Interviewer: The target is an NTF2 fold domain-containing protein from Gammaproteobacteria: MEKIYESRIVDEFEGWDGDKTYELDNGSIWKLVSYKYQYRYKYRPKAVIYRNNGSYYLEVEGMGEALRVYRL

The starting antibody Fv is: VH: EVQLVQSGAEVKKPGSSVKVSCKASGGTFSKYAISWVRQAPGQGLEWMGGIIPIDGETNYAQKFQGRVTITADESTSTAYMELSSLRSEDTAVYYCARGKYSGFAGFDSWGQGTLVTVSS VL: NFMLTQPHSVSESPGKTVTISCTRSSGDIELFVVYWYQQRPGSAPTTVIYRTNERPSGVPDRFSGSIDSSSNSASLTISGLKTEDEADYYCQSVDSDSTERVFGGGTKLTVL

Folding the sequences together gives this model.
């Protein structure tokens, strides 16, 4: 996986929810490709976008494996 | 719509410090980053740094690391930028700016600017 | 660490269309967000494009933003030019580790 950029989630992160969007401190907005729900509160956690074979993945500090996302 | 109102112009001597204020009104203060951007006479815009008031998280441009201190007072909805060890090349208009969304990425509200003149 | 390069000046007649480019020196520009600011002489900047192509409230729809991946550039397009559009225009973006906010050098638009 190629690391595209490192940032932070703006404001509150309440874990994974396929209905939510994830705004990064670099101004980009992302949404999960596949449904997942996992509540976890974090304030401005570190977030990294990876690219692999034309797909994007969002990793959030303390949330485990990066999940596939698309850019809004 | 948030409004950003800055303190008035200042004339300073080399080696001194200046502290510029930026009062926000008409919106939420605590969770939105406030940044400082300066513009020397006849030149472009240059980001200096910013703060998120609720937890005091700061980011500083490497050029200003060690000379700039950015603070916020939630009780008055006011951010401050202090620049120390002033030199003549610090003569500029200093703007505060805030984004439409929380975070440091970009700005949609700008203060009116504060001219700081550094002369002996 | 990157640079944003803008033309120093552009000019065009009232009623016509102008495009101001903003070329990113490293990193694929389509993966970043670009902001555009207008600064009239003697005034504070104002934002005309937020997040690459979003117009803030009160900004006319004749202002638009776009990305061209092949040239690694963003563009601000102003159609139906008016004399009040005469100003300096700055693009701005964030570096790959989100530690710097970098402005382009600015473009002076003259409306003849």
């Amino acid at each position: 996986m190629e690391k595209i950029y490192e940032s932070r989630i703006v404001d509150e992160f309440e874990g994974w929810d396929g209905d939510k969007t994830y705004e990064l401190d670099n101004g980009s907005i992302w949404k999960l490709v596949s449904y997942k729900y996992q509540y976890r509160y974090k304030y401005r956690p570190k977030a990294v976008i990876y690219r692999n074979n034309g797909s994007y993945y969002l990793e959030v500090e303390g949330m485990g494996e990066a999940l596939r996302v698309y850019r809004l | 719509e948030v409004q950003l109102v800055q303190s008035g112009a200042e004339v300073k001597k080399p080696g001194s410090s200046v502290k510029v204020s930026c009062k926000a009104s008409g919106g939420t203060f605590s969770k939105y980053a406030i940044s400082w951007v300066r513009q020397a006479p006849g030149q472009g815009l240059e980001w200096m740094g910013g703060i998120i008031p609720i937890d005091g998280e700061t980011n500083y441009a490497q050029k200003f690391q060690g000379r700039v201190t950015i603070t916020a007072d939630e009780s008055t909805s006011t951010a401050y930028m202090e620049l120390s060890s002033l030199r003549s090349e610090d003569t500029a208009v200093y703007y505060c700016a805030r984004g439409k969304y929380s975070g440091f990425a970009g700005f949609d509200s700008w203060g009116q600017g504060t001219l700081v003149t550094v002369s002996s | 660490n990157f640079m944003l390069t803008q033309p120093h000046s552009v000019s065009e007649s009232p009623g016509k269309t102008v495009t101001i480019s903003c070329t990113r020196s490293s990193g694929d520009i389509e993966l970043f967000v670009v902001y555009w600011y207008q600064q009239r002489p003697g005034s504070a900047p104002t934002t005309v494009i937020y997040r690459t192509n979003e117009r803030p409230s009160g900004v006319p729809d004749r202002f638009s933003g776009s990305i061209d991946s092949s040239s690694n550039s963003a563009s601000l397009t102003i159609s139906g030019l008016k004399t009040e559009d005469e100003a300096d225009y700055y693009c701005q973006s964030v570096d790959s580790d989100s530690t710097e906010r970098v402005f382009g050098g600015g473009t002076k638009l003259t409306v003849l």

Where do they meet?

Designer: Along target strands bearing Ile4, Tyr5 and Arg71, and loops bearing Asp11, Asp25, Tyr43 and Arg44. Antibody residues carry a VH or VL prefix, and each chain is numbered sequentially. All structures and outcomes here come from computation rather than measurement.

Interviewer: Is VH tyrosine 101 to lysine, with VL aspartate 28 to glutamate, an upgrade?

Designer: Yes, a large predicted upgrade, and this mutant becomes the parent sequence. The tyrosine only grazes Glu23, whereas the lysine lies against Val10 and Asp11, and neighboring VH Ser102 gains hydrogen bonds to Asp11 and Arg44. VL Glu28 keeps the salt bridge to target Arg51. Lysine plausibly suits this acidic patch, though neither mutation is isolated.

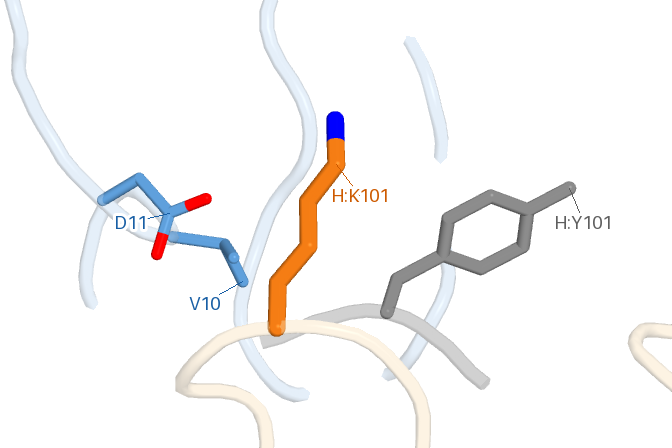
VH tyrosine 101 to lysine, with the old binder overlaid on the new pose: old side chain gray, new orange, target Val10 and Asp11 blue. Each close-up shows one of several predicted models, with close polar atoms joined by dashes; the description keeps to bonds found in a majority of the models.

Interviewer: Sum up VH isoleucine 54 to tyrosine with VL leucine 31 to tryptophan.

Designer: A steep predicted decline. The tyrosine meets Tyr43, but the tryptophan gives up leucine's Ile4 contact and backbone hydrogen bond to Arg71, perhaps through excess bulk. VL Arg101 also loses its Asp25 salt bridge.

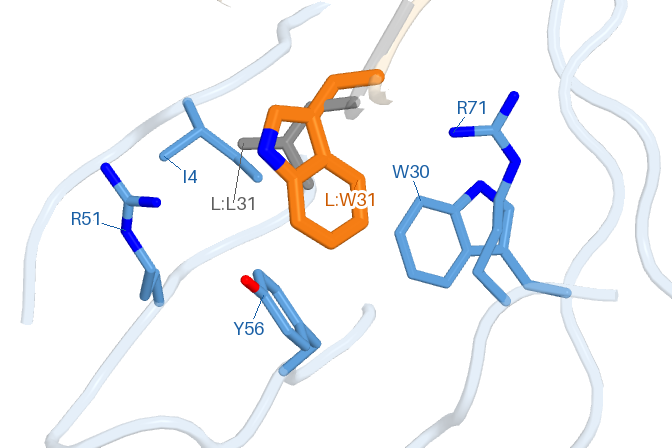
VL leucine 31 to tryptophan, near target Ile4, Trp30, Tyr56 and Arg71.

Interviewer: With VH serine 102 to valine and VH phenylalanine 104 to histidine, which way would binding move?

Designer: Far downward, by prediction. Valine still touches Asp11 and Arg44, but without serine's hydrogen bonds. Histidine trades a backbone bond to Asp25 for a bond to Glu23. Nonpolar contact seems a poor substitute for the serine's network.

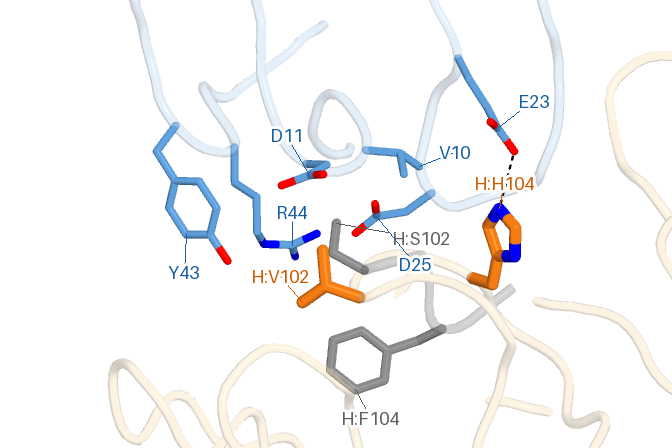
VH serine 102 to valine and phenylalanine 104 to histidine, near target Asp11, Glu23, Asp25 and Arg44.

Interviewer: Is VL phenylalanine 32 to valine, plus VL valine 94 to leucine, an upgrade?

Designer: No, a large predicted downgrade. The positions keep their respective partners, Tyr5 and Asn26, but VH Phe104 loses its bond to Asp25 and VL Ser98 its bond to Glu6. The altered sizes may unsettle nearby loops.

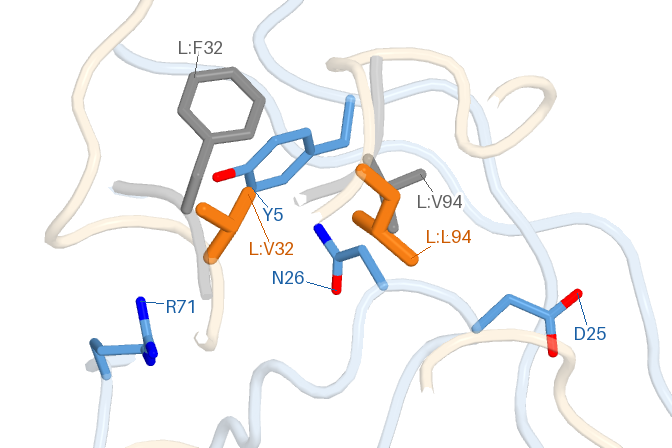
VL phenylalanine 32 to valine and valine 94 to leucine, near target Tyr5 and Asn26.

Interviewer: Your verdict on VH aspartate 55 to leucine with VL glutamate 28 to glutamine?

Designer: A sharp computed decline. Leucine gains contact with Tyr43, but neutral glutamine reduces the salt bridge with target Arg51 to a hydrogen bond. Links to Asp25 also disappear. The lost charge may matter, though the pairing leaves that open.

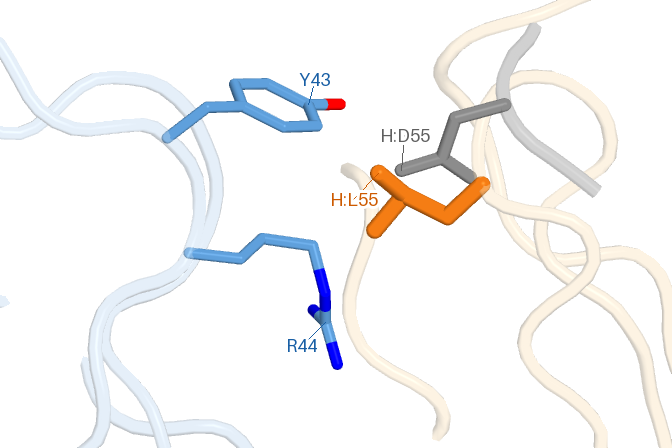
VH aspartate 55 to leucine, near target Tyr43 and Arg44.

Interviewer: Where would VH serine 102 to glutamine take binding?

Designer: Far downward, in the prediction. Serine hydrogen-bonds to both the side chain and backbone of Asp11. Glutamine reaches Tyr43 but merely rests against Asp11. This lone mutation suggests that polarity is insufficient and the side chain must also be short.

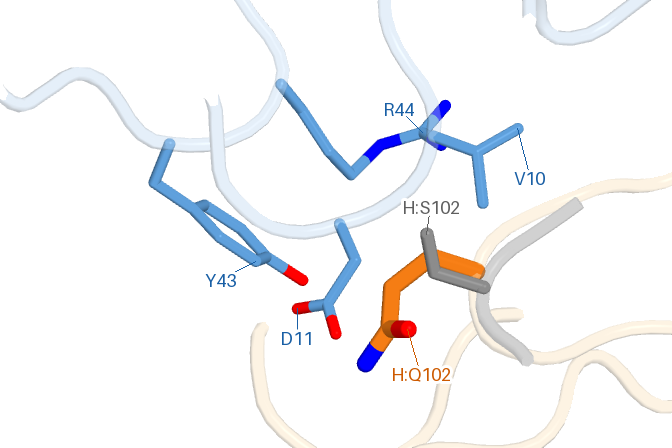
VH serine 102 to glutamine, near target Asp11, Tyr43 and Arg44.

Interviewer: Does VH serine 102 to lysine, with VL leucine 31 to aspartate, upgrade the parent sequence?

Designer: No, it's a major predicted downgrade. No reliable pose emerges, so the new contacts are unknown. Losing the serine's bonds and putting charge beside Ile4 and Tyr56 could both hurt.

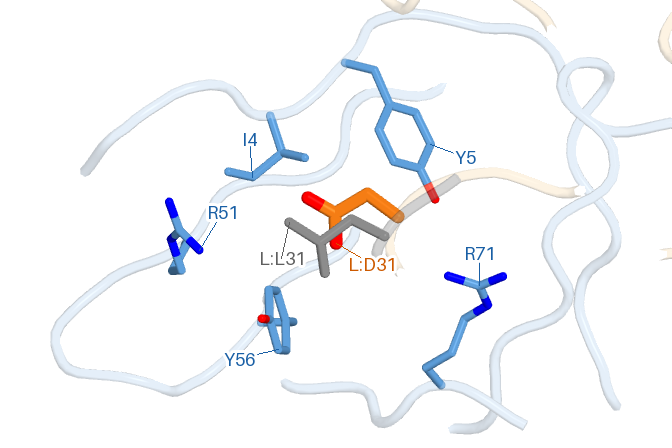
VL leucine 31 to aspartate, overlaid on the earlier pose, near target Ile4, Tyr56 and Arg71.

Interviewer: Describe VH aspartate 55 to phenylalanine.

Designer: Improvement, as predicted binding goes, and it joins the parent sequence. Aspartate scarcely reaches Tyr43, while phenylalanine settles against it. An aromatic ring probably complements that tyrosine better than a small charged group.

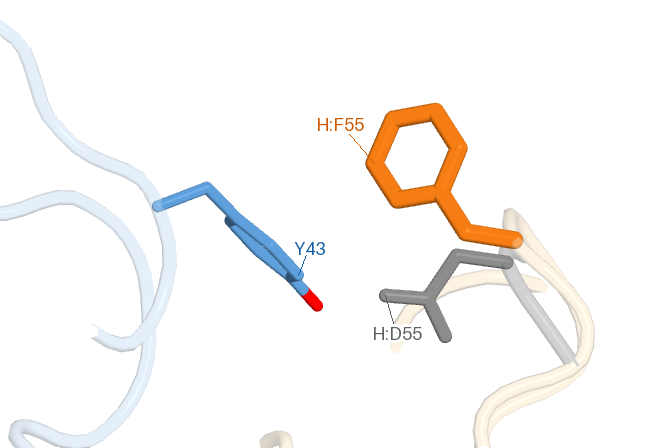
VH aspartate 55 to phenylalanine, beside target Tyr43.

Interviewer: Suppose it acquires VH serine 102 to isoleucine and VL valine 33 to tyrosine. Which direction?

Designer: Steeply downward, by computation, with no dependable pose to explain why. Isoleucine lacks serine's hydroxyl, and tyrosine may be too large for valine's place against Gly27 and Ser28.

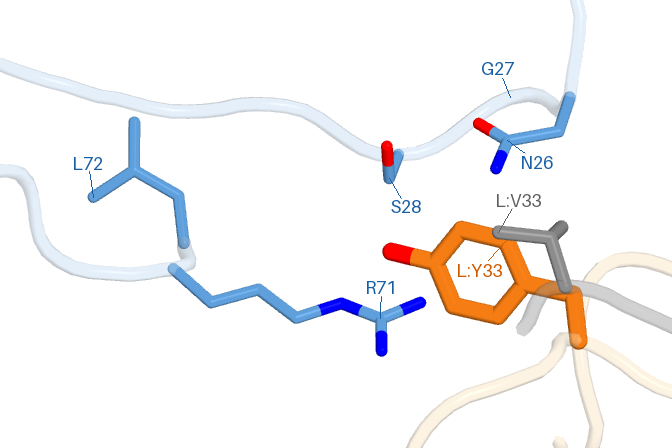
VL valine 33 to tyrosine, near target Gly27, Ser28 and Arg71.

Interviewer: Is VH lysine 101 to glutamine, with VH serine 102 to histidine, an upgrade?

Designer: No, a predicted downgrade. In the parent sequence, the lysine touches Val10 and Asp11 and now pairs with Glu23, whereas glutamine holds no steady contact. Histidine only brushes Val10, abandoning serine's hydrogen bonds.

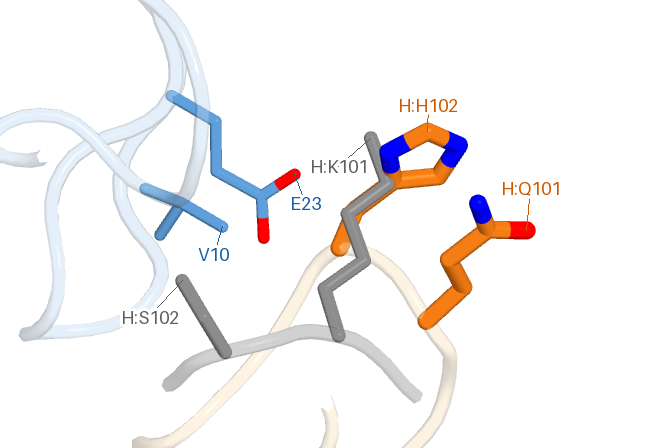
VH lysine 101 to glutamine and serine 102 to histidine, with the old binder overlaid on the new pose, near target Val10 and Glu23.

Interviewer: Briefly, VH glycine 103 to serine with VL serine 98 to asparagine?

Designer: A predicted improvement, and both enter the parent sequence. Where glycine hardly engages, serine contacts Val10 and hydrogen-bonds to Asp25. The asparagine stays against Ser7 but loses the bonds to Glu6 and Ser7. The contacts suggest a VH contribution, but the effects cannot be separated.

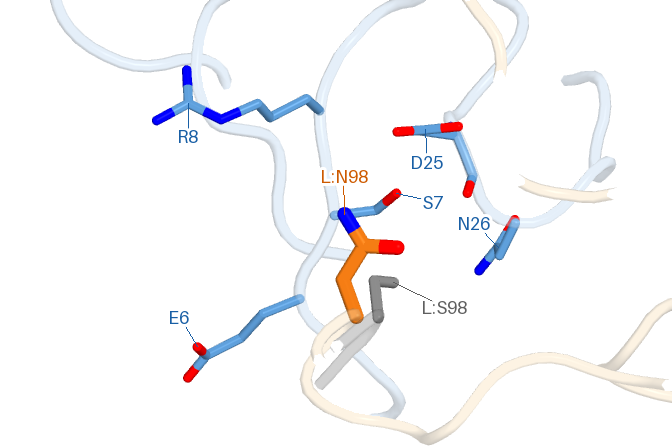
VL serine 98 to asparagine, near target Glu6, Ser7 and Arg8.

Interviewer: Which way with VH isoleucine 52 to tyrosine and VL serine 96 to valine?

Designer: Predicted binding falls sharply. Both keep their old contacts, with tyrosine adding Tyr43 and valine adding Tyr5. However, VH Lys31 loses its Glu12 salt bridge and VH Ser103 leaves Val10. Local gains may come at the expense of the wider fit.

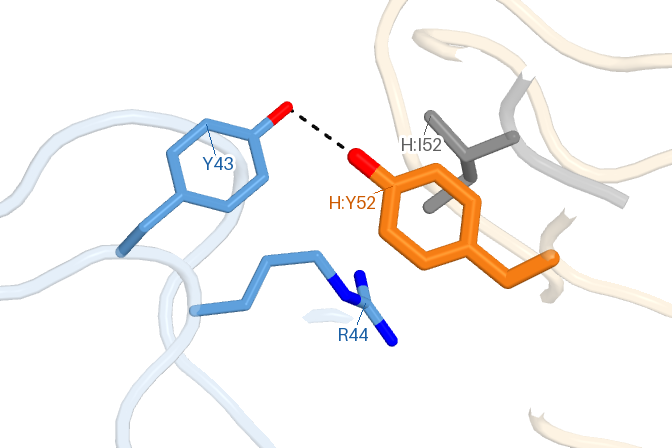
VH isoleucine 52 to tyrosine, near target Tyr43 and Arg44.

Interviewer: Is VH lysine 101 to arginine an upgrade?

Designer: No, a predicted sideways move, so lysine stays. Arginine preserves the Val10, Asp11 and Glu23 contacts and adds a salt bridge to Asp11. Either long, positive side chain appears adequate.

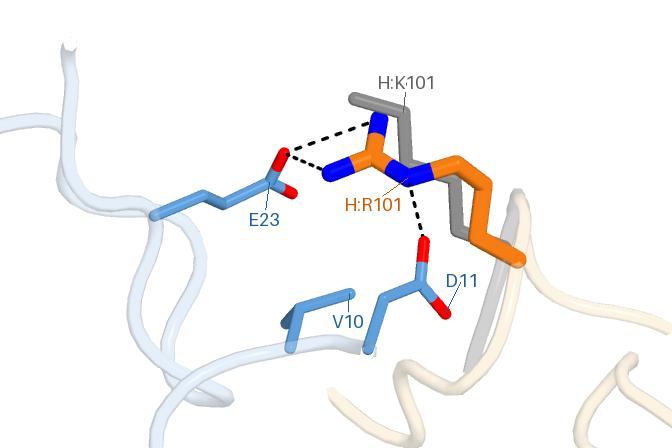
VH lysine 101 to arginine, near target Val10, Asp11 and Glu23.

Interviewer: A verdict on VH serine 103 to methionine with VL aspartate 97 to histidine?

Designer: Decline, as modelled. Histidine gains contact with Glu6, but methionine loses Val10 and holds Asp25 only through a backbone bond. VH Lys101 also loses its Glu23 salt bridge, suggesting that bulk disturbs this loop.

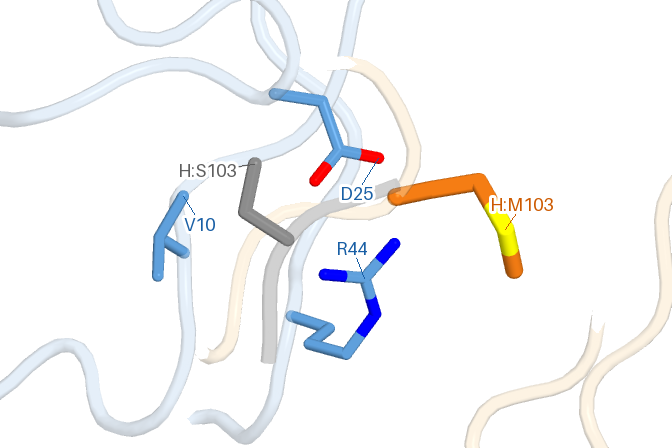
VH serine 103 to methionine, near target Val10, Asp25 and Arg44.

Interviewer: Where does binding go with VH glutamate 57 to leucine and VL phenylalanine 32 to aspartate?

Designer: It is expected to drop far. Leucine touches Tyr43 but forfeits the Arg44 salt bridge, while aspartate loses the ring's packing against Tyr5. Each apparently removes chemistry suited to its partner.

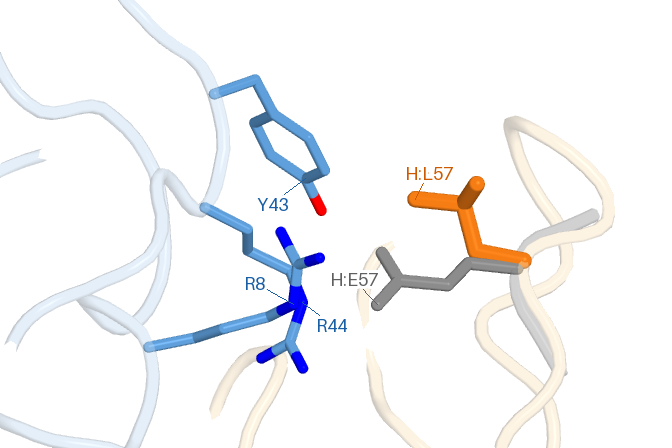
VH glutamate 57 to leucine, near target Arg8, Tyr43 and Arg44.

Interviewer: Is VL valine 33 to leucine an upgrade?

Designer: No, a predicted downgrade. Both residues sit against Gly27 and Ser28, but in the mutant VL Phe32 loses its backbone bond to Arg71. The extra length may nudge the loop aside.

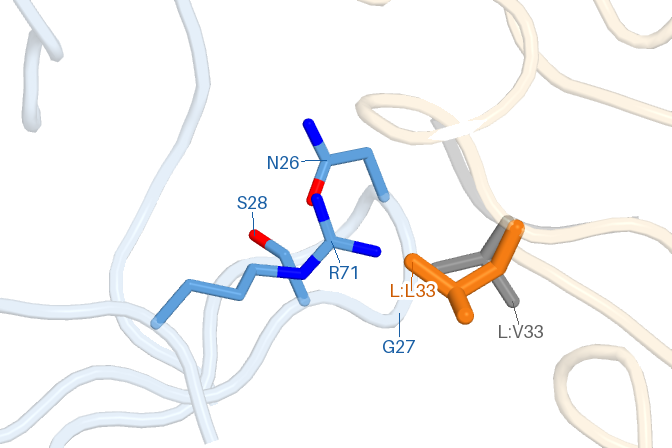
VL valine 33 to leucine, near target Gly27, Ser28 and Arg71.

Interviewer: Which design comes out best overall?

Designer: The one carrying VH Phe55, Lys101 and Ser103 with VL Glu28 and Asn98. It has a confidently modelled interface and is predicted to bind far better than the start: VH: EVQLVQSGAEVKKPGSSVKVSCKASGGTFSKYAISWVRQAPGQGLEWMGGIIPIFGETNYAQKFQGRVTITADESTSTAYMELSSLRSEDTAVYYCARGKKSSFAGFDSWGQGTLVTVSS VL: NFMLTQPHSVSESPGKTVTISCTRSSGEIELFVVYWYQQRPGSAPTTVIYRTNERPSGVPDRFSGSIDSSSNSASLTISGLKTEDEADYYCQSVDSDNTERVFGGGTKLTVL

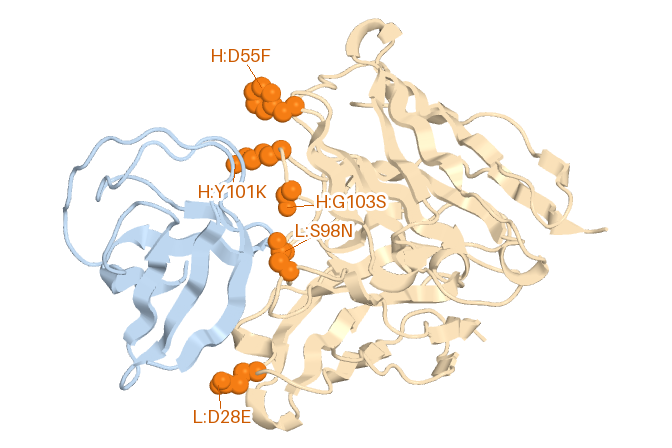
The whole final complex, target pale blue and binder pale orange, with side chains that differ from the start as orange spheres.

Interviewer: What does this target want from a binder?

Designer: The predictions favor a long, positive side chain at VH 101, facing Asp11 and Glu23, followed by serines at VH 102 and 103 to hydrogen-bond with Asp11 and Asp25. They favor an aromatic ring at VH 55 against Tyr43, and hydrophobic VL Leu31 and Phe32 against the target's Ile4, Tyr56 and Tyr5. Complementary charges surround these: VH Glu57 meets Arg44, VL Glu28 meets target Arg51, and VL Arg101 meets Asp25.

They most clearly disfavor enlarging VH Ser102 or VL Val33. Paired mutations also caution against removing those charges, putting aspartate on the hydrophobic patch, or adding bulk that gains a contact while disrupting existing bonds.